# A nanobody against the regulator of nucleoside diphosphate kinase

A phenylalanine on one of the target's strands was the landmark of this site, with side chains from two of the starting nanobody's loops gathered around it. The target was the regulator of nucleoside diphosphate kinase from Flavobacterium, possibly a single domain of it, and the binder was a 122-residue VHH. Every structure and outcome here was computed, each effect coming from a comparison of predicted interfaces rather than from a measurement.

Target sequence: MKYGGLVVEKKEYEIVKKITSKEAKAADRAQKIAIEKLLTELKSAKLLSSADMPSDAVRLNSTVTFVIADLFRKRFKIVSPEQSDIAQNKLSILSPMGLALFGYSQDDVVEWQFPSGPNTIRIIQVDQDN

Starting nanobody: QVQLVESGGGSVQPGESLRLSCQASGRLDSLGILAWYRQAPGKQRELVARISSDGDTHYGDSAWGRFTISRDNTRNTVYLQMTSLNVEDTAVYYCNGIRLRIGTRLTITRYWGRGTQVTVSS

The two are predicted to dock like this:
Amino acid sequence: MKYGGLVVEKKEYEIVKKITSKEAKAADRAQKIAIEKLLTELKSAKLLSSADMPSDAVRLNSTVTFVIADLFRKRFKIVSPEQSDIAQNKLSILSPMGLALFGYSQDDVVEWQFPSGPNTIRIIQVDQDN
Amino acid sequence: QVQLVESGGGSVQPGESLRLSCQASGRLDSLGILAWYRQAPGKQRELVARISSDGDTHYGDSAWGRFTISRDNTRNTVYLQMTSLNVEDTAVYYCNGIRLRIGTRLTITRYWGRGTQVTVSS
Repeated sequence: MKYGGLVVEKKEYEIVKKITSKEAKAADRAQKIAIEKLLTELKSAKLLSSADMPSDAVRLNSTVTFVIADLFRKRFKIVSPEQSDIAQNKLSILSPMGLALFGYSQDDVVEWQFPSGPNTIRIIQVDQDN
Repeated sequence: QVQLVESGGGSVQPGESLRLSCQASGRLDSLGILAWYRQAPGKQRELVARISSDGDTHYGDSAWGRFTISRDNTRNTVYLQMTSLNVEDTAVYYCNGIRLRIGTRLTITRYWGRGTQVTVSS
């Protein structure tokens, strides 16, 4: 990890922790495992003000270019659940990709459990809204 | 449900060329990656070439400079043009397709053809 752990903006930390904890109550097994992984990583996250956040950290409303399993290059905006729209390349923070990428940074490699076994998600570029 | 059927294999002499074809029975454009693999007797299956839906290609070390992969989504076909064949290219060649689904679930599904034999002998 580029910054030694997740890097999360203070207000976003509280938002994401709240929505994932609420969703875990109704989550299926796969989503629950992903939420628990994120919540564990958040325990040691570096919490920063918005002004101090690195420009390459994955935040709510970040647009992320990433490579899955060294095969598929994709570009999606990570959004709150109510703003999800796959046809417009907007993925919920509660989706598998949102849960995997949040708080990671450009050039990080995220390990993920696929149905076919473990594999990687490589973060190529992070773009922020202004 | 995608089925992949290879054709164009056969016996040739060193230095000759072959063109392999792989016909898909389902929608080829739903496959993000198409590839050719090969397996020689006593060896592990190895990547020969792959091509993305955007046309980006990658070649294994054994194929570099001699083989060309291409795809035609309108004909549901992927091709491998092989030139300057040598005895070490003798193998069963397999067509491979990979589908990625992103959404409420994240899945990777792999489809394999039955293979076509290529034999290079003097």

Residues are numbered sequentially along each chain, not by an antibody scheme. In the starting model, the landmark, target F72, met binder I33 from CDR1 and I98 and L100 from CDR3. Binder I33 and the CDR2 residue R50 lay against target L71. Further along CDR3, I102 rested on the target's strands, while L106 and I108 reached target F114. Each trial made one substitution in the binder and was compared with the baseline, the best design up to that point.

## CDR3 beside target F114

In trial 1, with I108L in place, the binder was predicted to outbind the baseline, and the substitution was carried forward. Isoleucine had touched only target F114. Leucine kept that contact, added target F72 and N119, and made a backbone hydrogen bond to target S116. Elsewhere, binder I102 gained target F66, L106 gained W112, and T107 gained P115. Leucine branches one carbon further from the backbone than isoleucine does, which may have let it reach between the phenylalanines and settle the whole loop more closely.

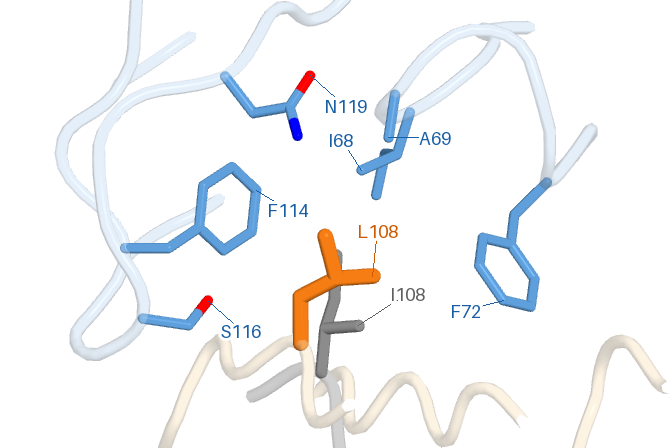
I108L near target F72, F114, S116 and N119, with the old side chain in gray, the new one in orange and target residues in blue. These views use one predicted model apiece and draw its polar contacts as dashes; only those that persist from model to model count as bonds in the text.

When the binder carried L106I, in trial 2, its predicted affinity fell sharply. Leucine had lain against target P96 and M97, on a helix, and against the rings of W112 and F114. The isoleucine variant could not be placed on the target with confidence. The two side chains are equally large and similarly hydrophobic, so shape, or its effect on the loop's backbone, was the likely cause.

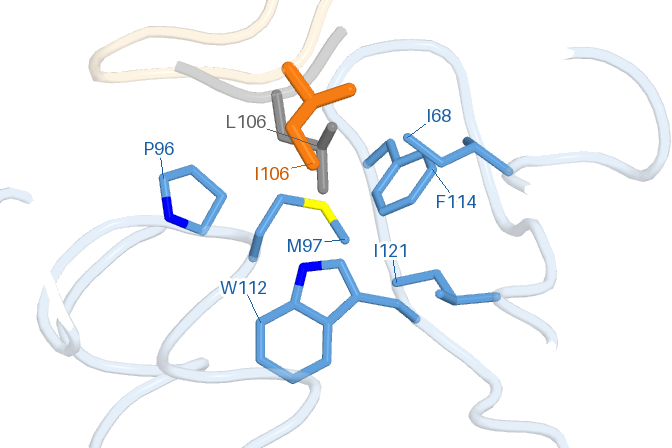
L106I beside target P96, M97, W112 and F114.

## CDR3 across the target's strands

Trial 3 tested L100R, and the computed verdict was strongly detrimental. Binder L100 had packed against target I68, F72 and K74, whereas arginine left the complex without a reliable model. A lysine such as K74 offers a hydrocarbon stem to pack on but ends in a positive charge. Arginine would have brought a like charge and a longer chain to that spot, and either could have disturbed the fit.

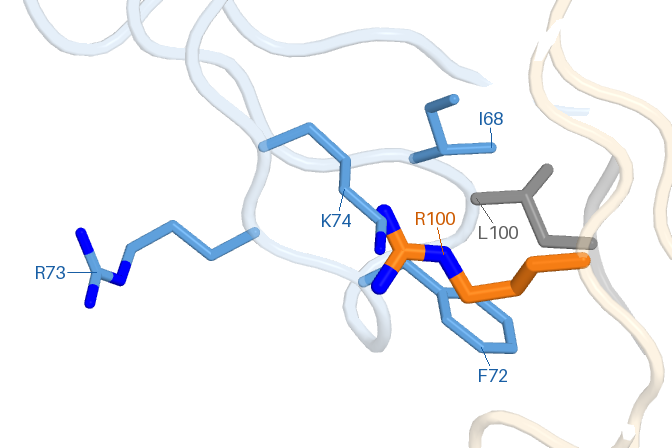
L100R near target I68, F72 and K74, with the variant laid onto the earlier design's pose.

With L100I in place, in trial 4, the modelled binder underperformed the baseline. Isoleucine still met target I68 and F72 but no longer reached K74. Binder L106 also lost target W112, and T107 lost P115, undoing some of the gains of trial 1. Moving the branch toward the backbone seemed both to shorten the side chain's reach and to shift the rest of the loop.

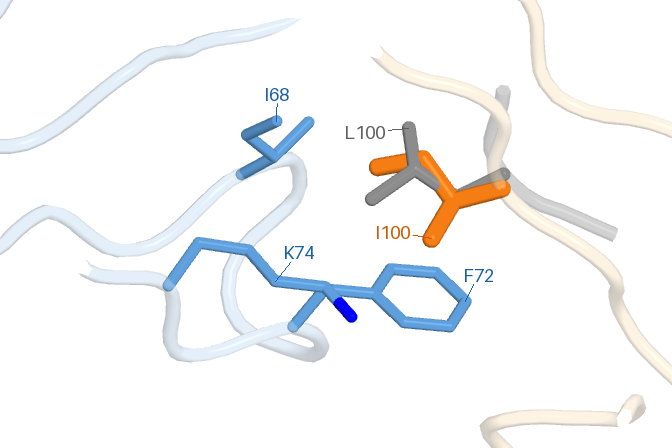
L100I beside target I68, F72 and K74.

For I102T, in trial 5, the prediction was a steep drop in affinity. Binder I102 had covered a largely nonpolar patch made of target F66, I68, F76, L91 and K74. With threonine there, no dependable binding arrangement emerged. Threonine branches as isoleucine does but is smaller and carries a hydroxyl, so it probably filled the patch less well while bringing a polar group into oily surroundings.

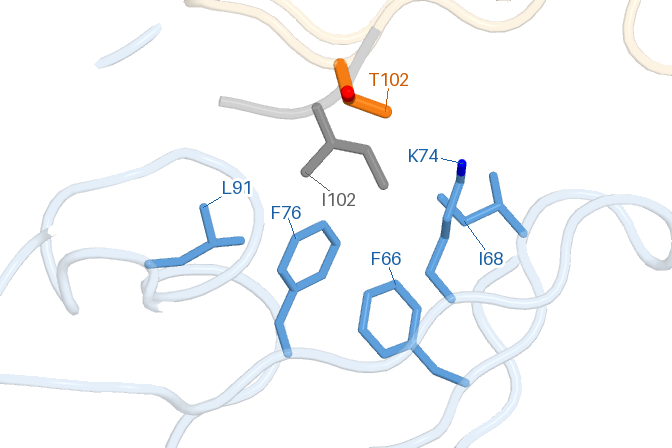
I102T at the patch formed by target F66, I68, K74, F76 and L91.

## CDR3 along the helix and the F114 loop

Trial 6 introduced R105I, which was computed to be highly detrimental. Binder R105 had only grazed target P96, yet the isoleucine variant had no well-defined position on the target. So faint a contact did not explain so large a loss. The arginine may have mattered through its charge or through the loop conformation it allowed.

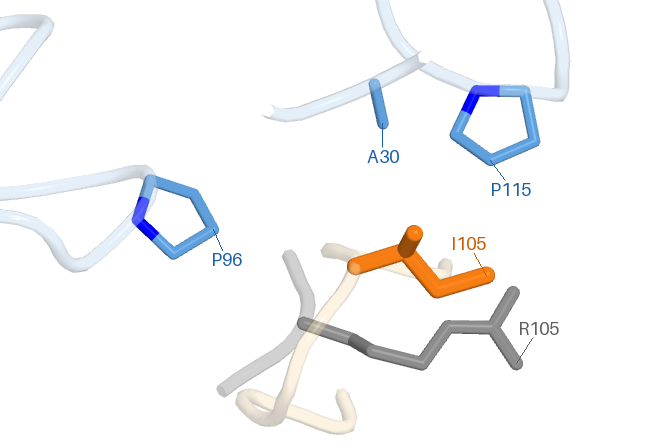
R105I near target A30, P96 and P115.

With L108F in place, in trial 7, the binder was predicted to fall far short of the baseline. Phenylalanine kept target F72 and F114 and touched I68, but it gave up the leucine's contact with target N119 and the backbone hydrogen bond to S116. Binder L100 lost target K74, L106 lost W112, and T107 lost P115. An aromatic ring can pack well among other rings, but this one was apparently too bulky and displaced the loop around it.

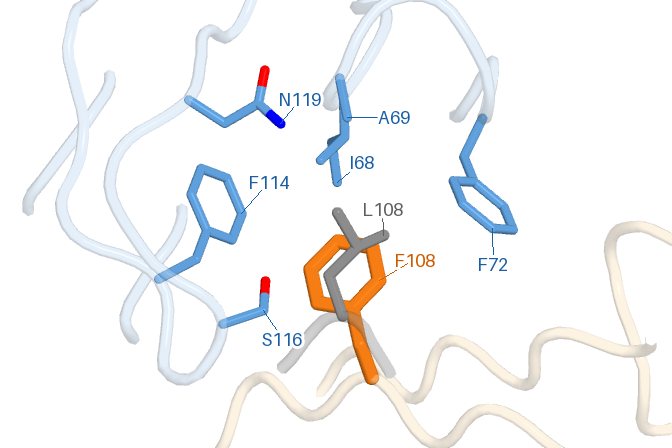
L108F among target I68, F72, F114, S116 and N119.

## The patch around target F76

Given I102D, in trial 8, the binder's expected affinity fell heavily. The isoleucine's packing on target F66, I68, K74, F76 and L91 gave way to a complex that could not be modelled with confidence. Aspartate might in principle have paired with target K74, but burying a carboxylate among nonpolar side chains is costly. Together with the threonine result, this suggested that the patch needed a hydrophobic side chain of adequate size.

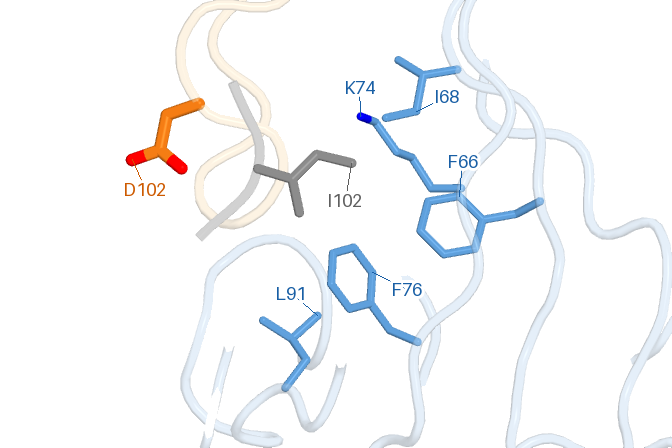
I102D surrounded by target F66, I68, K74, F76 and L91.

## Beside target P115 and F72

The T107W variant of trial 9 was predicted to be strongly detrimental. Binder T107 had rested on target P115, and tryptophan yielded no trustworthy placement. Tryptophan often stacks well on proline, but here the large ring may have lacked room, or the loop may have relied on threonine to hold its shape.

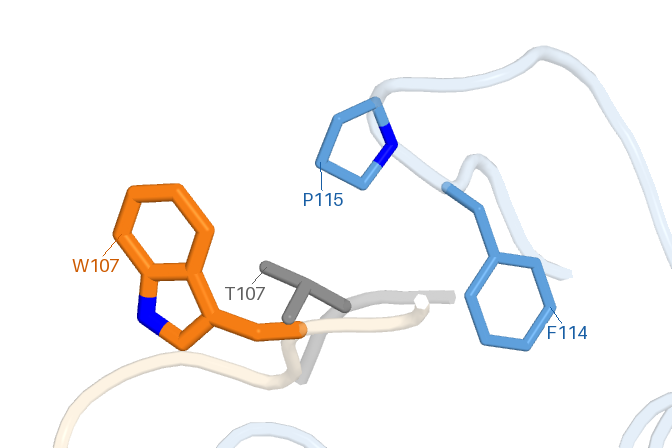
T107W next to target F114 and P115.

With I33V in place, in trial 10, the modelled binder roughly matched the baseline, and isoleucine was retained. In the baseline, this CDR1 residue packed only against target F72, and valine did the same. Valine is an isoleucine short of one methyl group, and that group seemed to contribute little in this design.

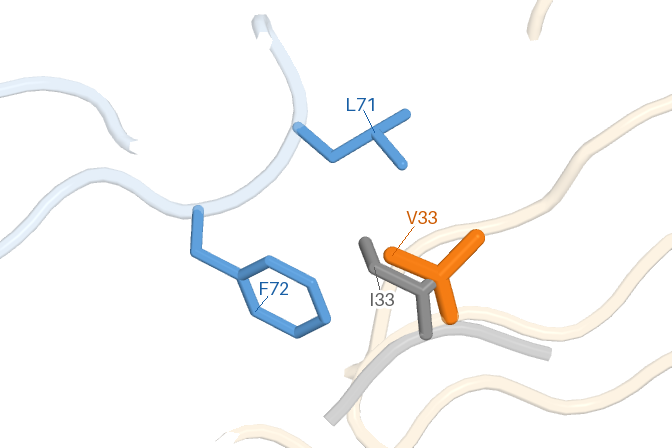
I33V beside target L71 and F72.

## Binder positions 100 and 106

When the binder carried L100M, in trial 11, its computed affinity dropped steeply. Leucine's contacts with target I68, F72 and K74 were replaced by no credible arrangement at all. Methionine is hydrophobic and close to leucine in volume, but it is unbranched and more flexible. The result suggested that this position depended on leucine's particular shape as well as its nonpolar character.

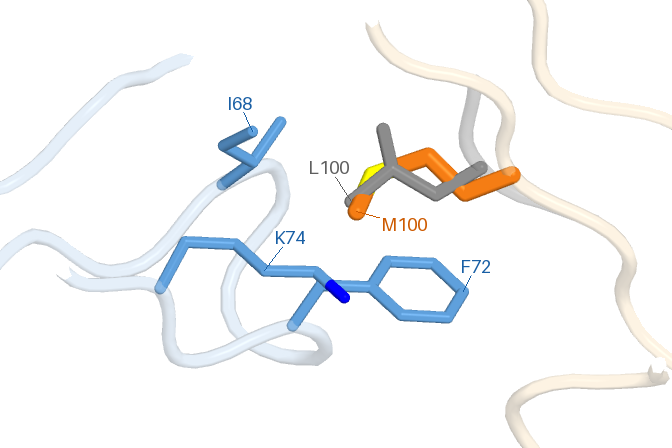
L100M near target I68, F72 and K74.

Trial 12 examined L106D, and the predicted verdict was detrimental. Aspartate kept target F114 but lost the leucine's contacts with P96, M97 and W112. Binder I102 also lost target F66, and T107 lost P115. A short, charged side chain is a poor partner for this nonpolar surface, yet it cost less than isoleucine had. Hydrophobicity alone therefore could not account for position 106. Aspartate, like leucine, has no branch next to the backbone, which may have helped the loop keep a workable shape.

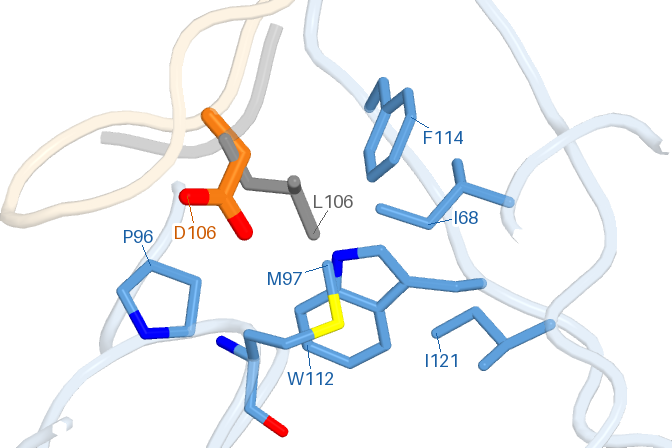
L106D facing target P96, M97, W112 and F114.

With L100Y in place, in trial 13, the binder was expected to bind far more weakly than the baseline. Where leucine had fitted against target I68, F72 and K74, tyrosine left the binder's position uncertain. Its rigid ring and hydroxyl probably demanded more space than the site offered, in keeping with a close fit to leucine.

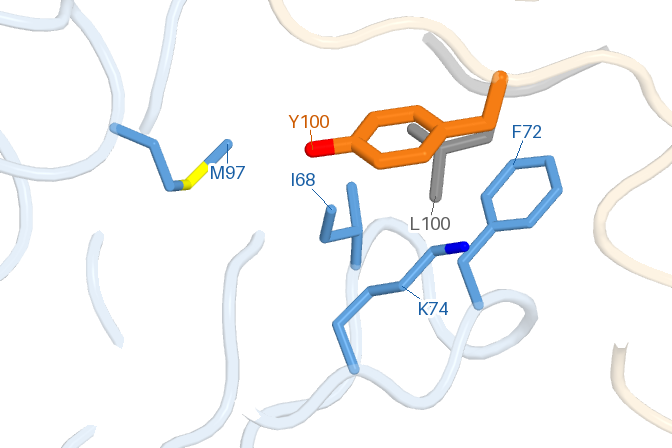
L100Y near target I68, F72, K74 and M97.

## The rim near target S116

Once the binder carried R110Y, in trial 14, its predicted affinity rose, and this variant became the baseline. Arginine had only brushed target L71. Tyrosine packed against target S116, the residue already hydrogen-bonded to the backbone of binder L108, and binder I33 regained the contact with target L71 seen in the starting model. A flat ring with a polar tip plausibly suited this partly polar edge better than a long, mobile, charged chain.

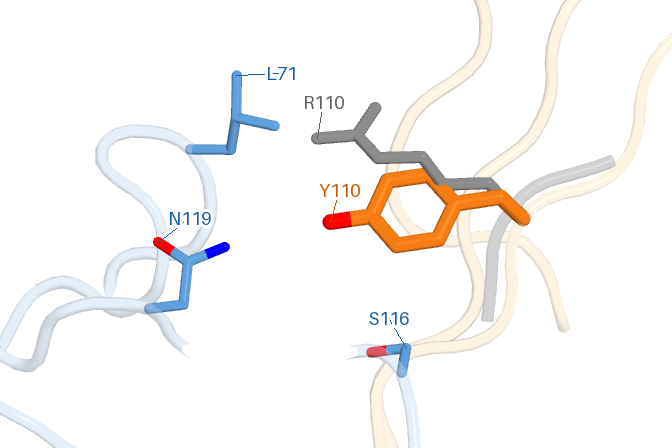
R110Y near target L71, S116 and N119.

## The pocket between target I68, F72 and K74

Trial 15 applied L100I to the baseline that now included Y110, and the computed effect was severely detrimental. Leucine had still packed against target I68, F72 and K74, but this time the isoleucine variant had no reliable placement. The direction agreed with trial 4, again pointing to side-chain shape, though the contacts did not show why the loss was larger.

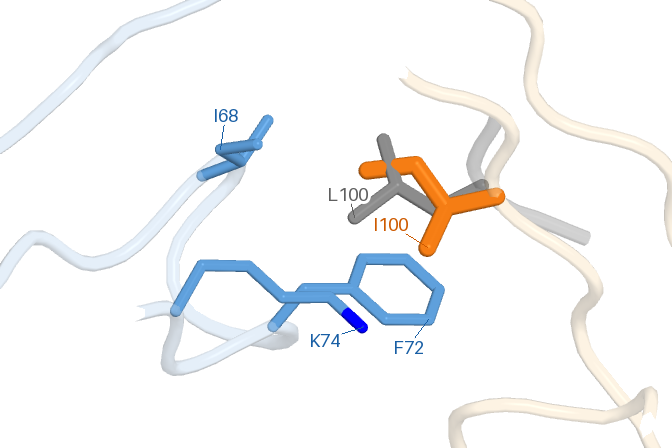
L100I in the Y110 design, beside target I68, F72 and K74.

With L100E in place, in trial 16, the binder was predicted to underperform the baseline by a wide margin. Leucine's packing on target I68, F72 and K74 gave way to a complex too uncertain to interpret. Glutamate offered a charge opposite to that of K74, yet it fared as badly as arginine. The likely problem for both was the loss of a compact, nonpolar fit, whatever the sign of the charge.

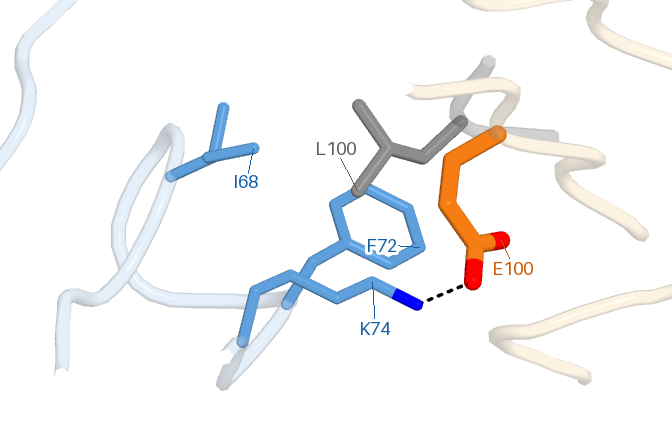
L100E near target I68, F72 and K74.

## The resulting interface

The best design carried I108L + R110Y and was predicted to bind far better than the starting nanobody, although its interface was modelled with only moderate confidence.

Best design: QVQLVESGGGSVQPGESLRLSCQASGRLDSLGILAWYRQAPGKQRELVARISSDGDTHYGDSAWGRFTISRDNTRNTVYLQMTSLNVEDTAVYYCNGIRLRIGTRLTLTYYWGRGTQVTVSS

In this model, binder L108 also touched target I68, and binder R105 formed a salt bridge with target D28. That pairing offered a possible explanation for the R105I result, though it had not been seen in the baseline of that trial.

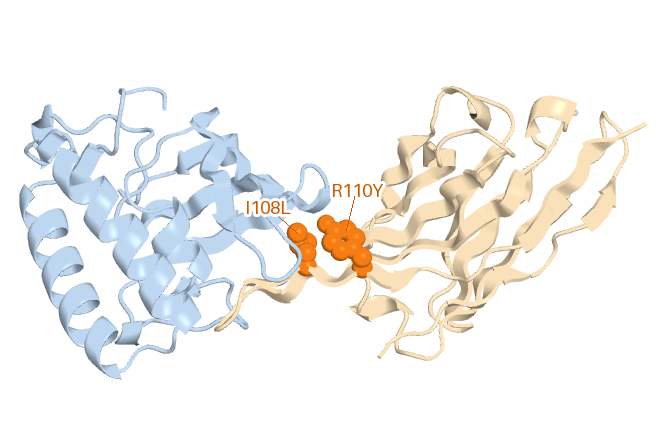
The whole final complex, with the target in pale blue, the binder in pale orange and the side chains that differ from the start as orange spheres.

The predictions favored a CDR3 that laid closely fitted aliphatic side chains across the target's nonpolar surface. They called for leucine at binder position 100 against target I68, F72 and K74, and isoleucine at 102 on the patch around F66, F76 and L91. They also preferred leucine at 106 against target P96, M97, W112 and F114, and leucine at 108 between F72 and F114, with its backbone bonded to S116. Around this core, they favored arginine at binder position 105, threonine at 107 and tyrosine at 110, while 33 accepted either isoleucine or valine. Binder R50 and I98 packed on target L71 and F72, respectively, but were never varied.

The predictions argued against charge at binder positions 100, 102 and 106, a small polar residue at 102, isoleucine at 105, and aromatic bulk at 100, 107 and 108. Even conservative swaps were disfavored: isoleucine was a poorer choice than leucine at 100, 106 and 108, as was methionine at 100. On this target, the models favored hydrophobic side chains only when their shape also fitted.